A phenylalanine on a loop of the target, the tryptophan synthase alpha subunit from Morganellaceae, lies against the heavy chain of an antibody Fv. A second loop carries two more phenylalanines. Nothing here has been tested at the bench: the structures and all changes in binding are computed predictions.

The target sequence, possibly a single domain: MKIVYRSEGDLDVIELTYSIFELDKIKFAMQAVRRVADIKIETYGFIFKRMVITGTPEQIKIAGKALARRYTH

The starting Fv, numbered sequentially along each chain: VH: QVQLQQSGAELVKPGASVKLSCKASGYTFTDHVMNWVRQRPEQGLEWIGWIFPKFNVDQYNEKFKGKATLTTDTSSSTAYMQLSRLTSEDSAVYFCARINTRGVVQYWGQGTLVTVSA VL: DIVMTQSPATLSVTPGDRVSLSCRASQSISKKLHWYQQKSHESPRLLIKYATTLESGIPSRFSGSGSGSDFTLSINSVEPEDVGVYYCQNTNPGPATFGAGTKLELK

Predicted starting complex, target first:
Amino acid sequence: MKIVYRSEGDLDVIELTYSIFELDKIKFAMQAVRRVADIKIETYGFIFKRMVITGTPEQIKIAGKALARRYTH
Amino acid sequence: QVQLQQSGAELVKPGASVKLSCKASGYTFTDHVMNWVRQRPEQGLEWIGWIFPKFNVDQYNEKFKGKATLTTDTSSSTAYMQLSRLTSEDSAVYFCARINTRGVVQYWGQGTLVTVSA
Amino acid sequence: DIVMTQSPATLSVTPGDRVSLSCRASQSISKKLHWYQQKSHESPRLLIKYATTLESGIPSRFSGSGSGSDFTLSINSVEPEDVGVYYCQNTNPGPATFGAGTKLELK
């Protein structure tokens, strides 16, 4: 699983690249992220996935911290 | 040794549905992703979709949404694909295919010929 | 989506010829390129994985080269049993895709 952070205008973006073989790790990592209000999640790809999480800088900061905690465990 | 045994050829009329099977042996069925691939005459290989029994999740190529439905029976280590509202454009050989963690197809079924004829 | 372009579409050969089949990706895919052979009335079989790694049980006359966007499958001395269609497959992150295939036939 690869994580990239970037800004797009007034919004920030987290991009996750992963394989469907990592779905247990992704489900675990995303539990906290899905609790952030007004965050947009889009998923692209087939066997290899690209998940794009878009929000305000504050929302993405919260989401990024949640991902970092879950990913390192 | 890994084997993927597919059901026999189907001759069907337009508008009908067909359910194809792919029985797996030689590995832990739920630990691997099963893919389905279409090959129409004089055409290349087209991904239809995949199913991962471990997580009970599937995904379809957009072209096949509404056409194909993937299921599994884990007690018999069998993957199924139902094709609905068949037309002559659906006449093809259909393969089940197991991929590794890098997306490479390691094992192919022998294919099932579906012929849609009035 | 990444487009895989195979050339030529058809290659007519004589046994013993050295041949090369091209697969080109529309953007870099590193070494996430794999080759399959499909003989008439058979399922495909894996020949080369990760651009250059020969699959177990495949004859050593087959080899793969390339990285990035340009890939080649080579057969250093074609045998009559090698007739069939050869497909490349991209497994880079994003949609997995196959090339349209190269048909290898005898003259």

At the outset, heavy-chain V33, W50 and F52 cover the target's I20 and F21, while heavy-chain W47, W50 and Q59 meet its F46. Each trial modifies the parent, meaning the best design so far.

Heavy-chain T101, in CDR-H3, rests against target F21. How is predicted binding affected by T101L? Negatively. The model cannot place this variant with confidence, so there are no contacts to explain the drop. An oily side chain beside an aromatic ring is apparently not enough.

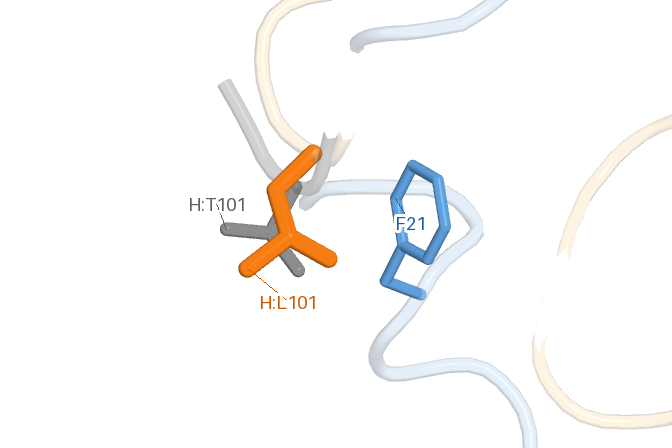
Heavy-chain T101L beside target F21, with the old side chain gray, the new one orange and target residues blue. Dashes in these pictures mark polar contacts in a single prediction; the description keeps to bonds found in a majority of the models.

In CDR-L3, light-chain G94 grazes target G45, F46 and F48, and light-chain A96 grazes F46. What happens when the binder carries G94A/A96E? Predicted binding stays about level. A94 makes no lasting contact, while E96 lies against target I47 and F48 and hydrogen-bonds to their backbone. The cost of taking a charge out of water may cancel that gain. Neither swap is kept.

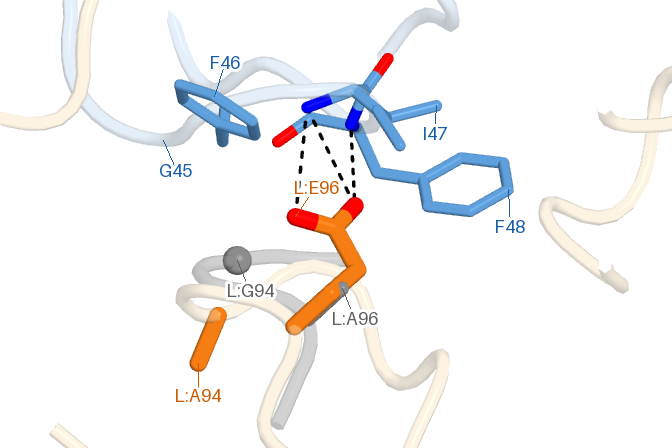
Light-chain G94A/A96E with target G45, F46, I47 and F48.

Heavy-chain T101 touches target F21, and light-chain P93, in CDR-L3, touches target F48. Compare a variant combining heavy-chain T101R and light-chain P93H with the parent: which is predicted to bind more tightly? The variant, by a wide margin, and it becomes the parent.

R101 stays on F21, while H93 only brushes target G45 and F46. Heavy-chain V33 trades target I20 for I47, and heavy-chain F55 and V57 gain target F21 and L23 respectively. Heavy-chain W50 loses its hydrogen bond to the F46 backbone, and heavy-chain Q59 its packing on F46. Arginine can lay its long chain along a ring while keeping its charge in water, but the gain may come from the wider resettling, and neither swap can be credited alone.

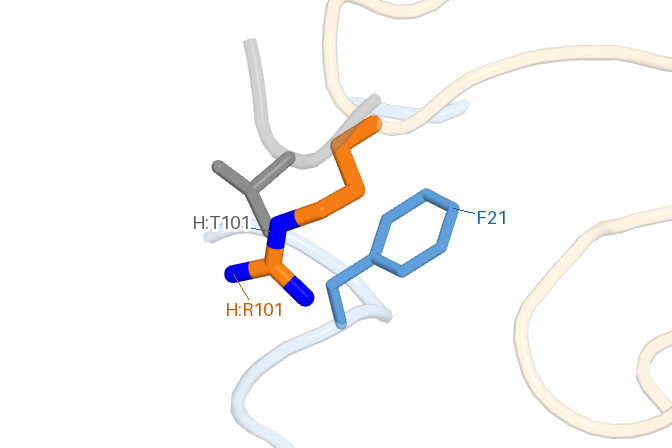
Heavy-chain T101R beside target F21.

Heavy-chain D31, in CDR-H1, skims target F21, and light-chain T91, in CDR-L3, sits against target F46. How is predicted binding affected by D31A/T91L? It weakens, so the parent stays. Both new residues keep their partners, but heavy-chain V33 returns from target I47 to I20, Q59 regains F46, and F55 and V57 lose their recently acquired contacts. The bulkier leucine may nudge the target back, though D31A could contribute.

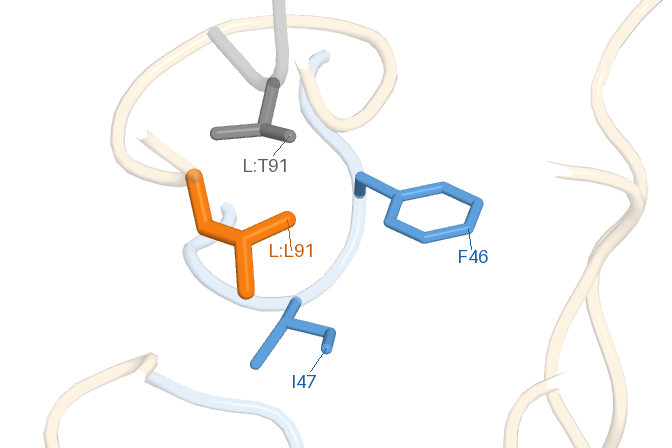
Light-chain T91L with target F46 and I47.

Heavy-chain F55, in CDR-H2, spans target F21, L23 and D24, and heavy-chain I99, in CDR-H3, meets target F46 and I47. What happens with F55M/I99V? Predicted binding deteriorates sharply, and the pair is dropped. No reliable pose emerges. Losing a flat ring and shortening a side chain could each loosen the hydrophobic fit.

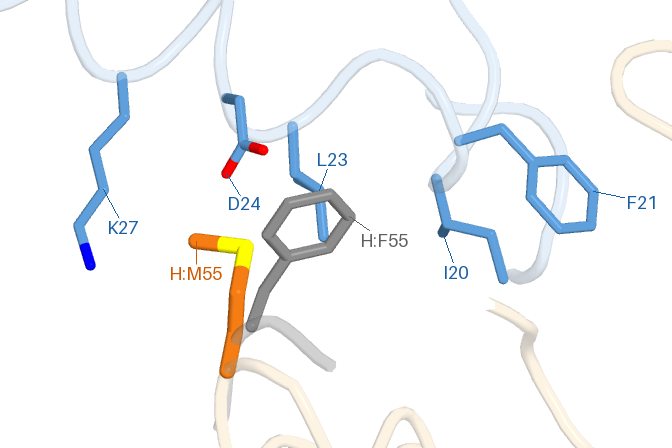
Heavy-chain F55M near target F21, L23 and D24.

Now take heavy-chain I99V alone, at that same contact with target F46 and I47. Which should bind more tightly, variant or parent? The parent, by far. Again the model finds no dependable placement. Valine is just one carbon smaller, which suggests that this spot needs filling precisely. This swap could account for the previous result, leaving the effect of F55M unknown.

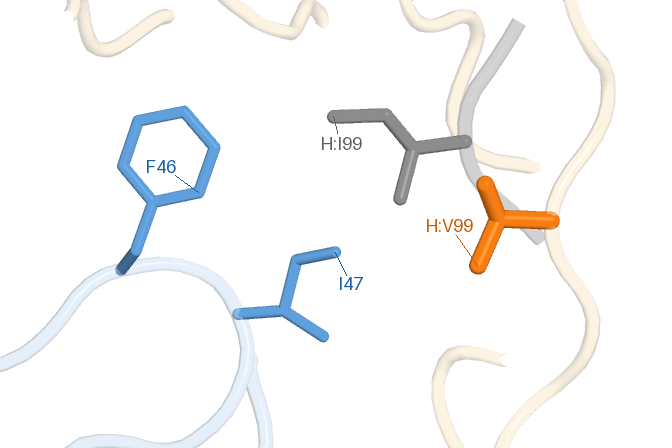
Heavy-chain I99V with target F46 and I47.

How is predicted binding affected by heavy-chain F55W, replacing the ring that touches target F21, L23 and D24? Very negatively, and the parent stands. W55 keeps L23 and D24 but loses F21. The larger ring system probably cannot sit where it would bridge the target's loop and helix.

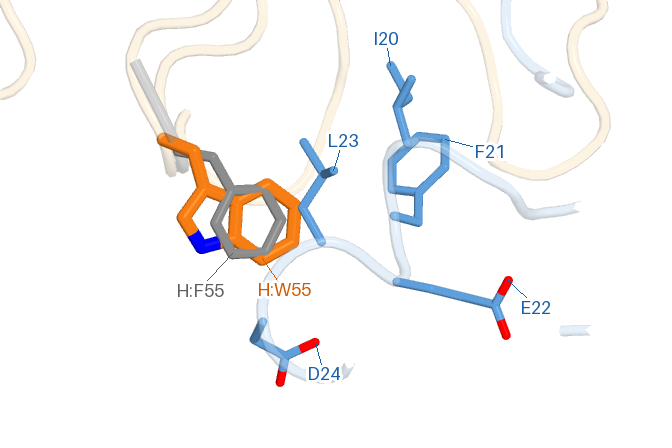
Heavy-chain F55W with target F21, L23 and D24.

What happens when heavy-chain D31, with its glancing touch on target F21, takes the swap D31E? Binding probably stays level, and the parent is retained. E31 touches F21 just as lightly. At the rim of the site, a longer side chain with the same charge seems to matter little.

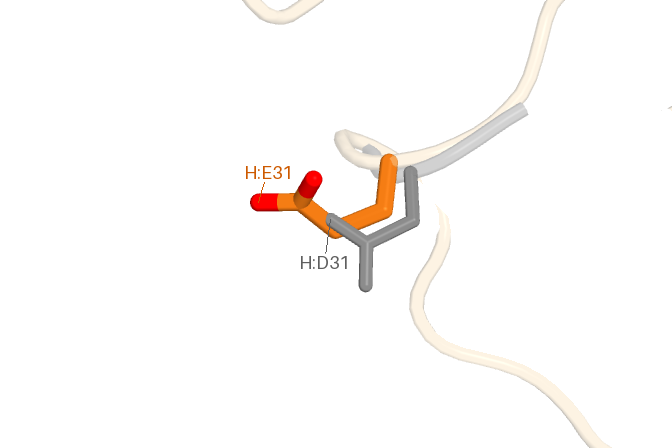
Heavy-chain D31E, with no target residue close enough to draw.

Light-chain T91 lies against target F46. Between T91Y and the parent, which is expected to bind more tightly? The parent. Y91 meets target I47 instead. Heavy-chain Q59 regains F46, but heavy-chain I99 loses it, F55 loses F21 and V57 loses L23. Those last two losses also accompanied T91L, suggesting that bulk here disturbs packing across the site.

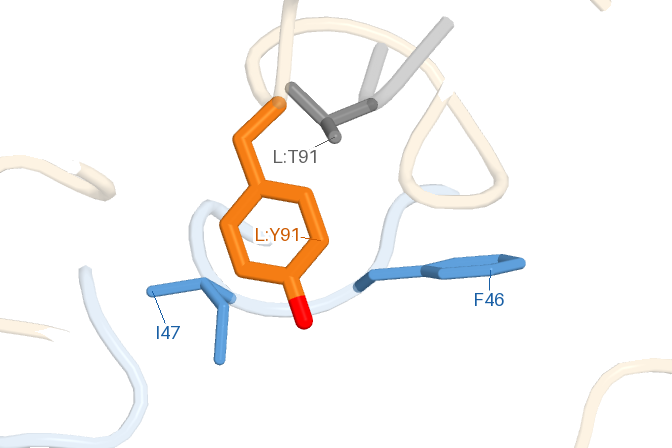
Light-chain T91Y with target F46 and I47.

Heavy-chain F55 covers target F21, L23 and D24, while light-chain T91 supports target F46. How is predicted binding affected by F55L/T91G? It falls steeply, and neither swap survives. The model settles on no trustworthy pose. Both swaps remove packing surface, and glycine may also loosen CDR-L3, but their effects cannot be separated.

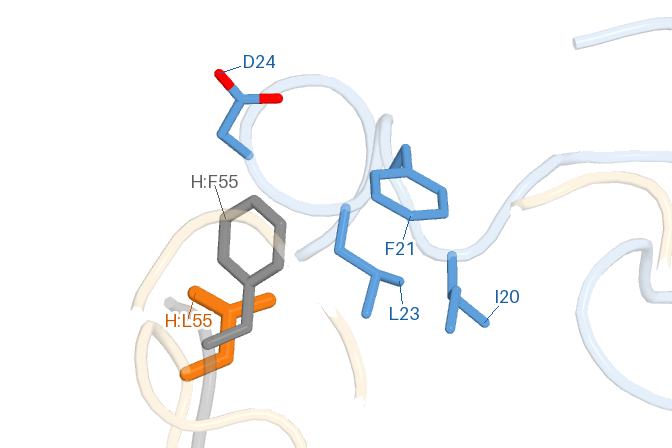
Heavy-chain F55L, laid onto the parent's pose, with target I20, F21, L23 and D24.

Light-chain H93 brushes target G45 and F46, and heavy-chain F55 still has its three partners. What happens with heavy-chain F55I plus light-chain H93Y? Binding probably deteriorates, so the parent remains. I55 holds only target L23, and Y93 reaches target R50. Heavy-chain K54 gains a salt bridge to target D24, but heavy-chain F52 loses I20 and V57 loses L23. The new contacts apparently fail to repay the lost hydrophobic packing.

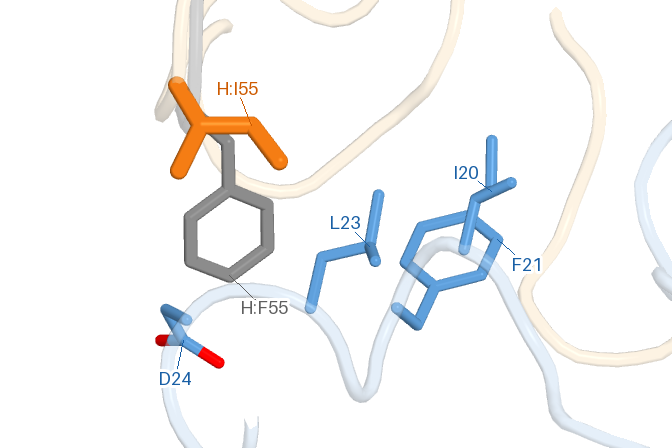
Heavy-chain F55I with target I20, F21, L23 and D24.

Heavy-chain I99 touches target F46 and I47, and heavy-chain R101 touches target F21. Compare I99L/R101H with the parent: which has the stronger predicted binding? The parent, by a long way. H101 remains on F21, but L99 keeps only I47. Leucine has isoleucine's size with different branching, so shape may matter here, although losing the arginine could also be responsible.

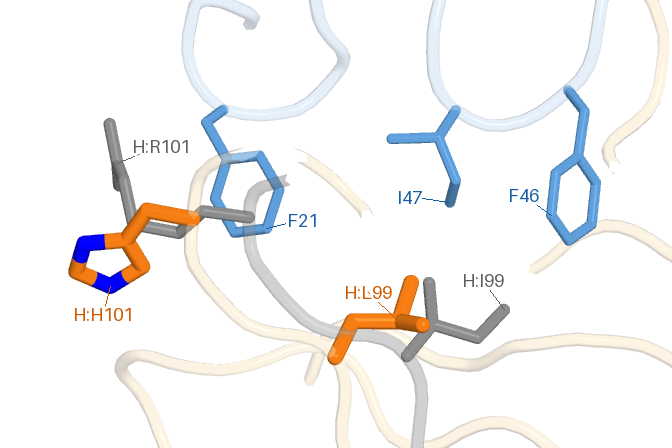
Heavy-chain I99L/R101H with target F21, F46 and I47.

Heavy-chain N100, in CDR-H3, just reaches target F21, and light-chain N92, in CDR-L3, just reaches target G45 and F46. How is predicted binding affected by N100Y/N92V? It suffers badly, and both are discarded. With no credible pose, the cause is uncertain. Asparagines often brace loops through hydrogen bonds, so these may matter more for loop shape than for contact.

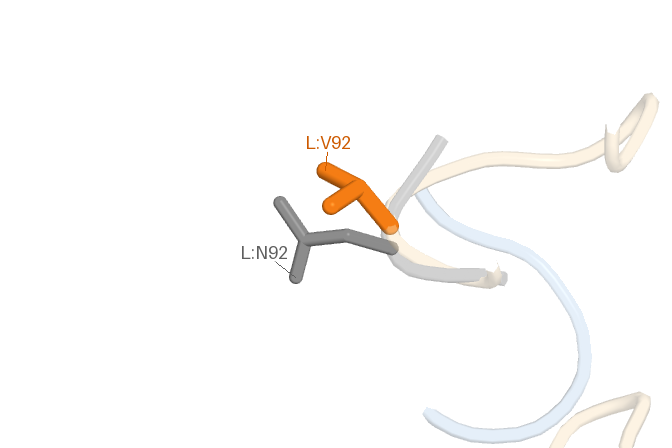
Light-chain N92V, laid onto the parent's pose, with no target residue close enough to draw.

Light-chain G94 now grazes only target G45. What happens when the binder carries G94S? Binding probably improves, and this variant becomes the parent. S94 makes the same faint contact, so the interface offers no explanation. Serine may steady CDR-L3 by restricting its backbone.

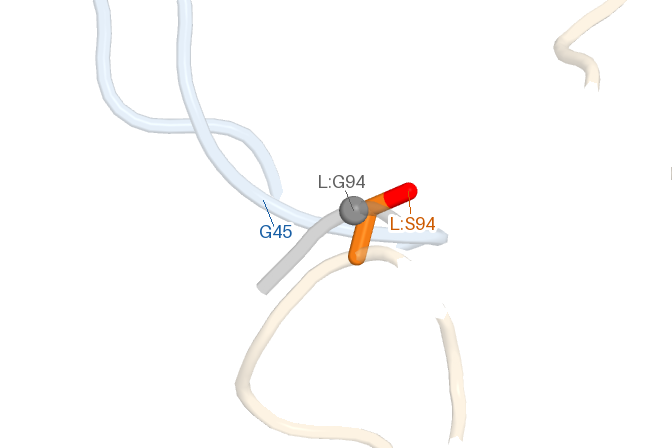
Light-chain G94S beside target G45.

Neither heavy-chain Q106, in CDR-H3, nor light-chain T52, in CDR-L2, has a lasting contact with the target. Which is predicted to bind more tightly, Q106D/T52S or the parent? The variant, and both swaps are kept. The new residues also stay clear of the target, so contacts explain nothing, and neither swap can claim the gain alone.

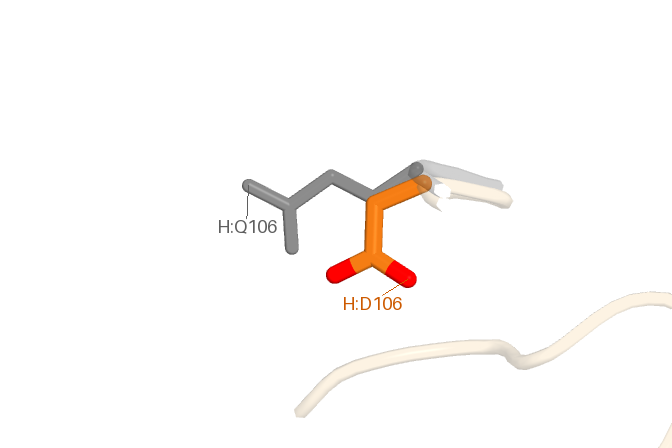
Heavy-chain Q106D, with no target residue close enough to draw.

The best design overall carries heavy-chain T101R/Q106D and light-chain T52S/P93H/G94S. Its predicted binding is far better than the starting design's, though the modelled interface is only moderately confident.

Its sequence: VH: QVQLQQSGAELVKPGASVKLSCKASGYTFTDHVMNWVRQRPEQGLEWIGWIFPKFNVDQYNEKFKGKATLTTDTSSSTAYMQLSRLTSEDSAVYFCARINRRGVVDYWGQGTLVTVSA VL: DIVMTQSPATLSVTPGDRVSLSCRASQSISKKLHWYQQKSHESPRLLIKYASTLESGIPSRFSGSGSGSDFTLSINSVEPEDVGVYYCQNTNHSPATFGAGTKLELK

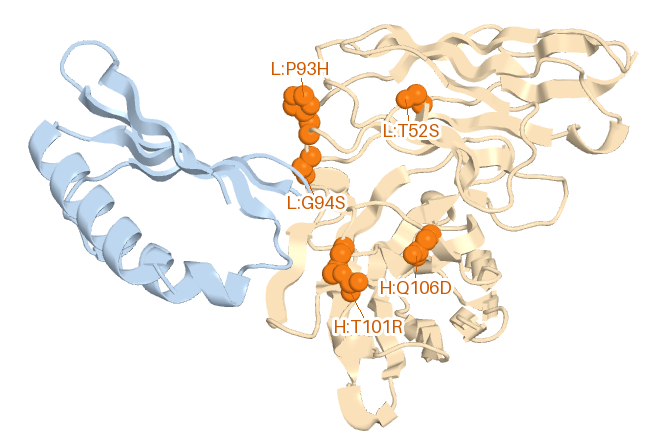
The whole final complex, with the target pale blue, the binder pale orange and side chains that differ from the start as orange spheres.

The predictions favor a closely fitted, largely hydrophobic surface over the target's two loops. Heavy-chain V33, W50, F52, F55 and R101 cover target I20 and F21, with heavy-chain F55 and V57 extending to L23. Heavy-chain V33, W47, W50 and I99, with light-chain T91 and A96, enclose target F46 and I47. Heavy-chain Q59 adds hydrogen bonds to the target's G45 backbone and K49.

On the heavy chain, the preferred side chains are phenylalanine at 55, isoleucine at 99 and arginine at 101, the last supported only in company with light-chain H93. On the light chain, they are a compact threonine at 91 and serine at 94. The predictions argue against enlarging heavy-chain F55 or light-chain T91, shortening heavy-chain I99, putting leucine at heavy-chain 101, or replacing heavy-chain N100 and light-chain N92 together with more hydrophobic residues. They tend to favor designs in which heavy-chain F55 reaches both F21 and L23 of the target, and heavy-chain I99 both F46 and I47.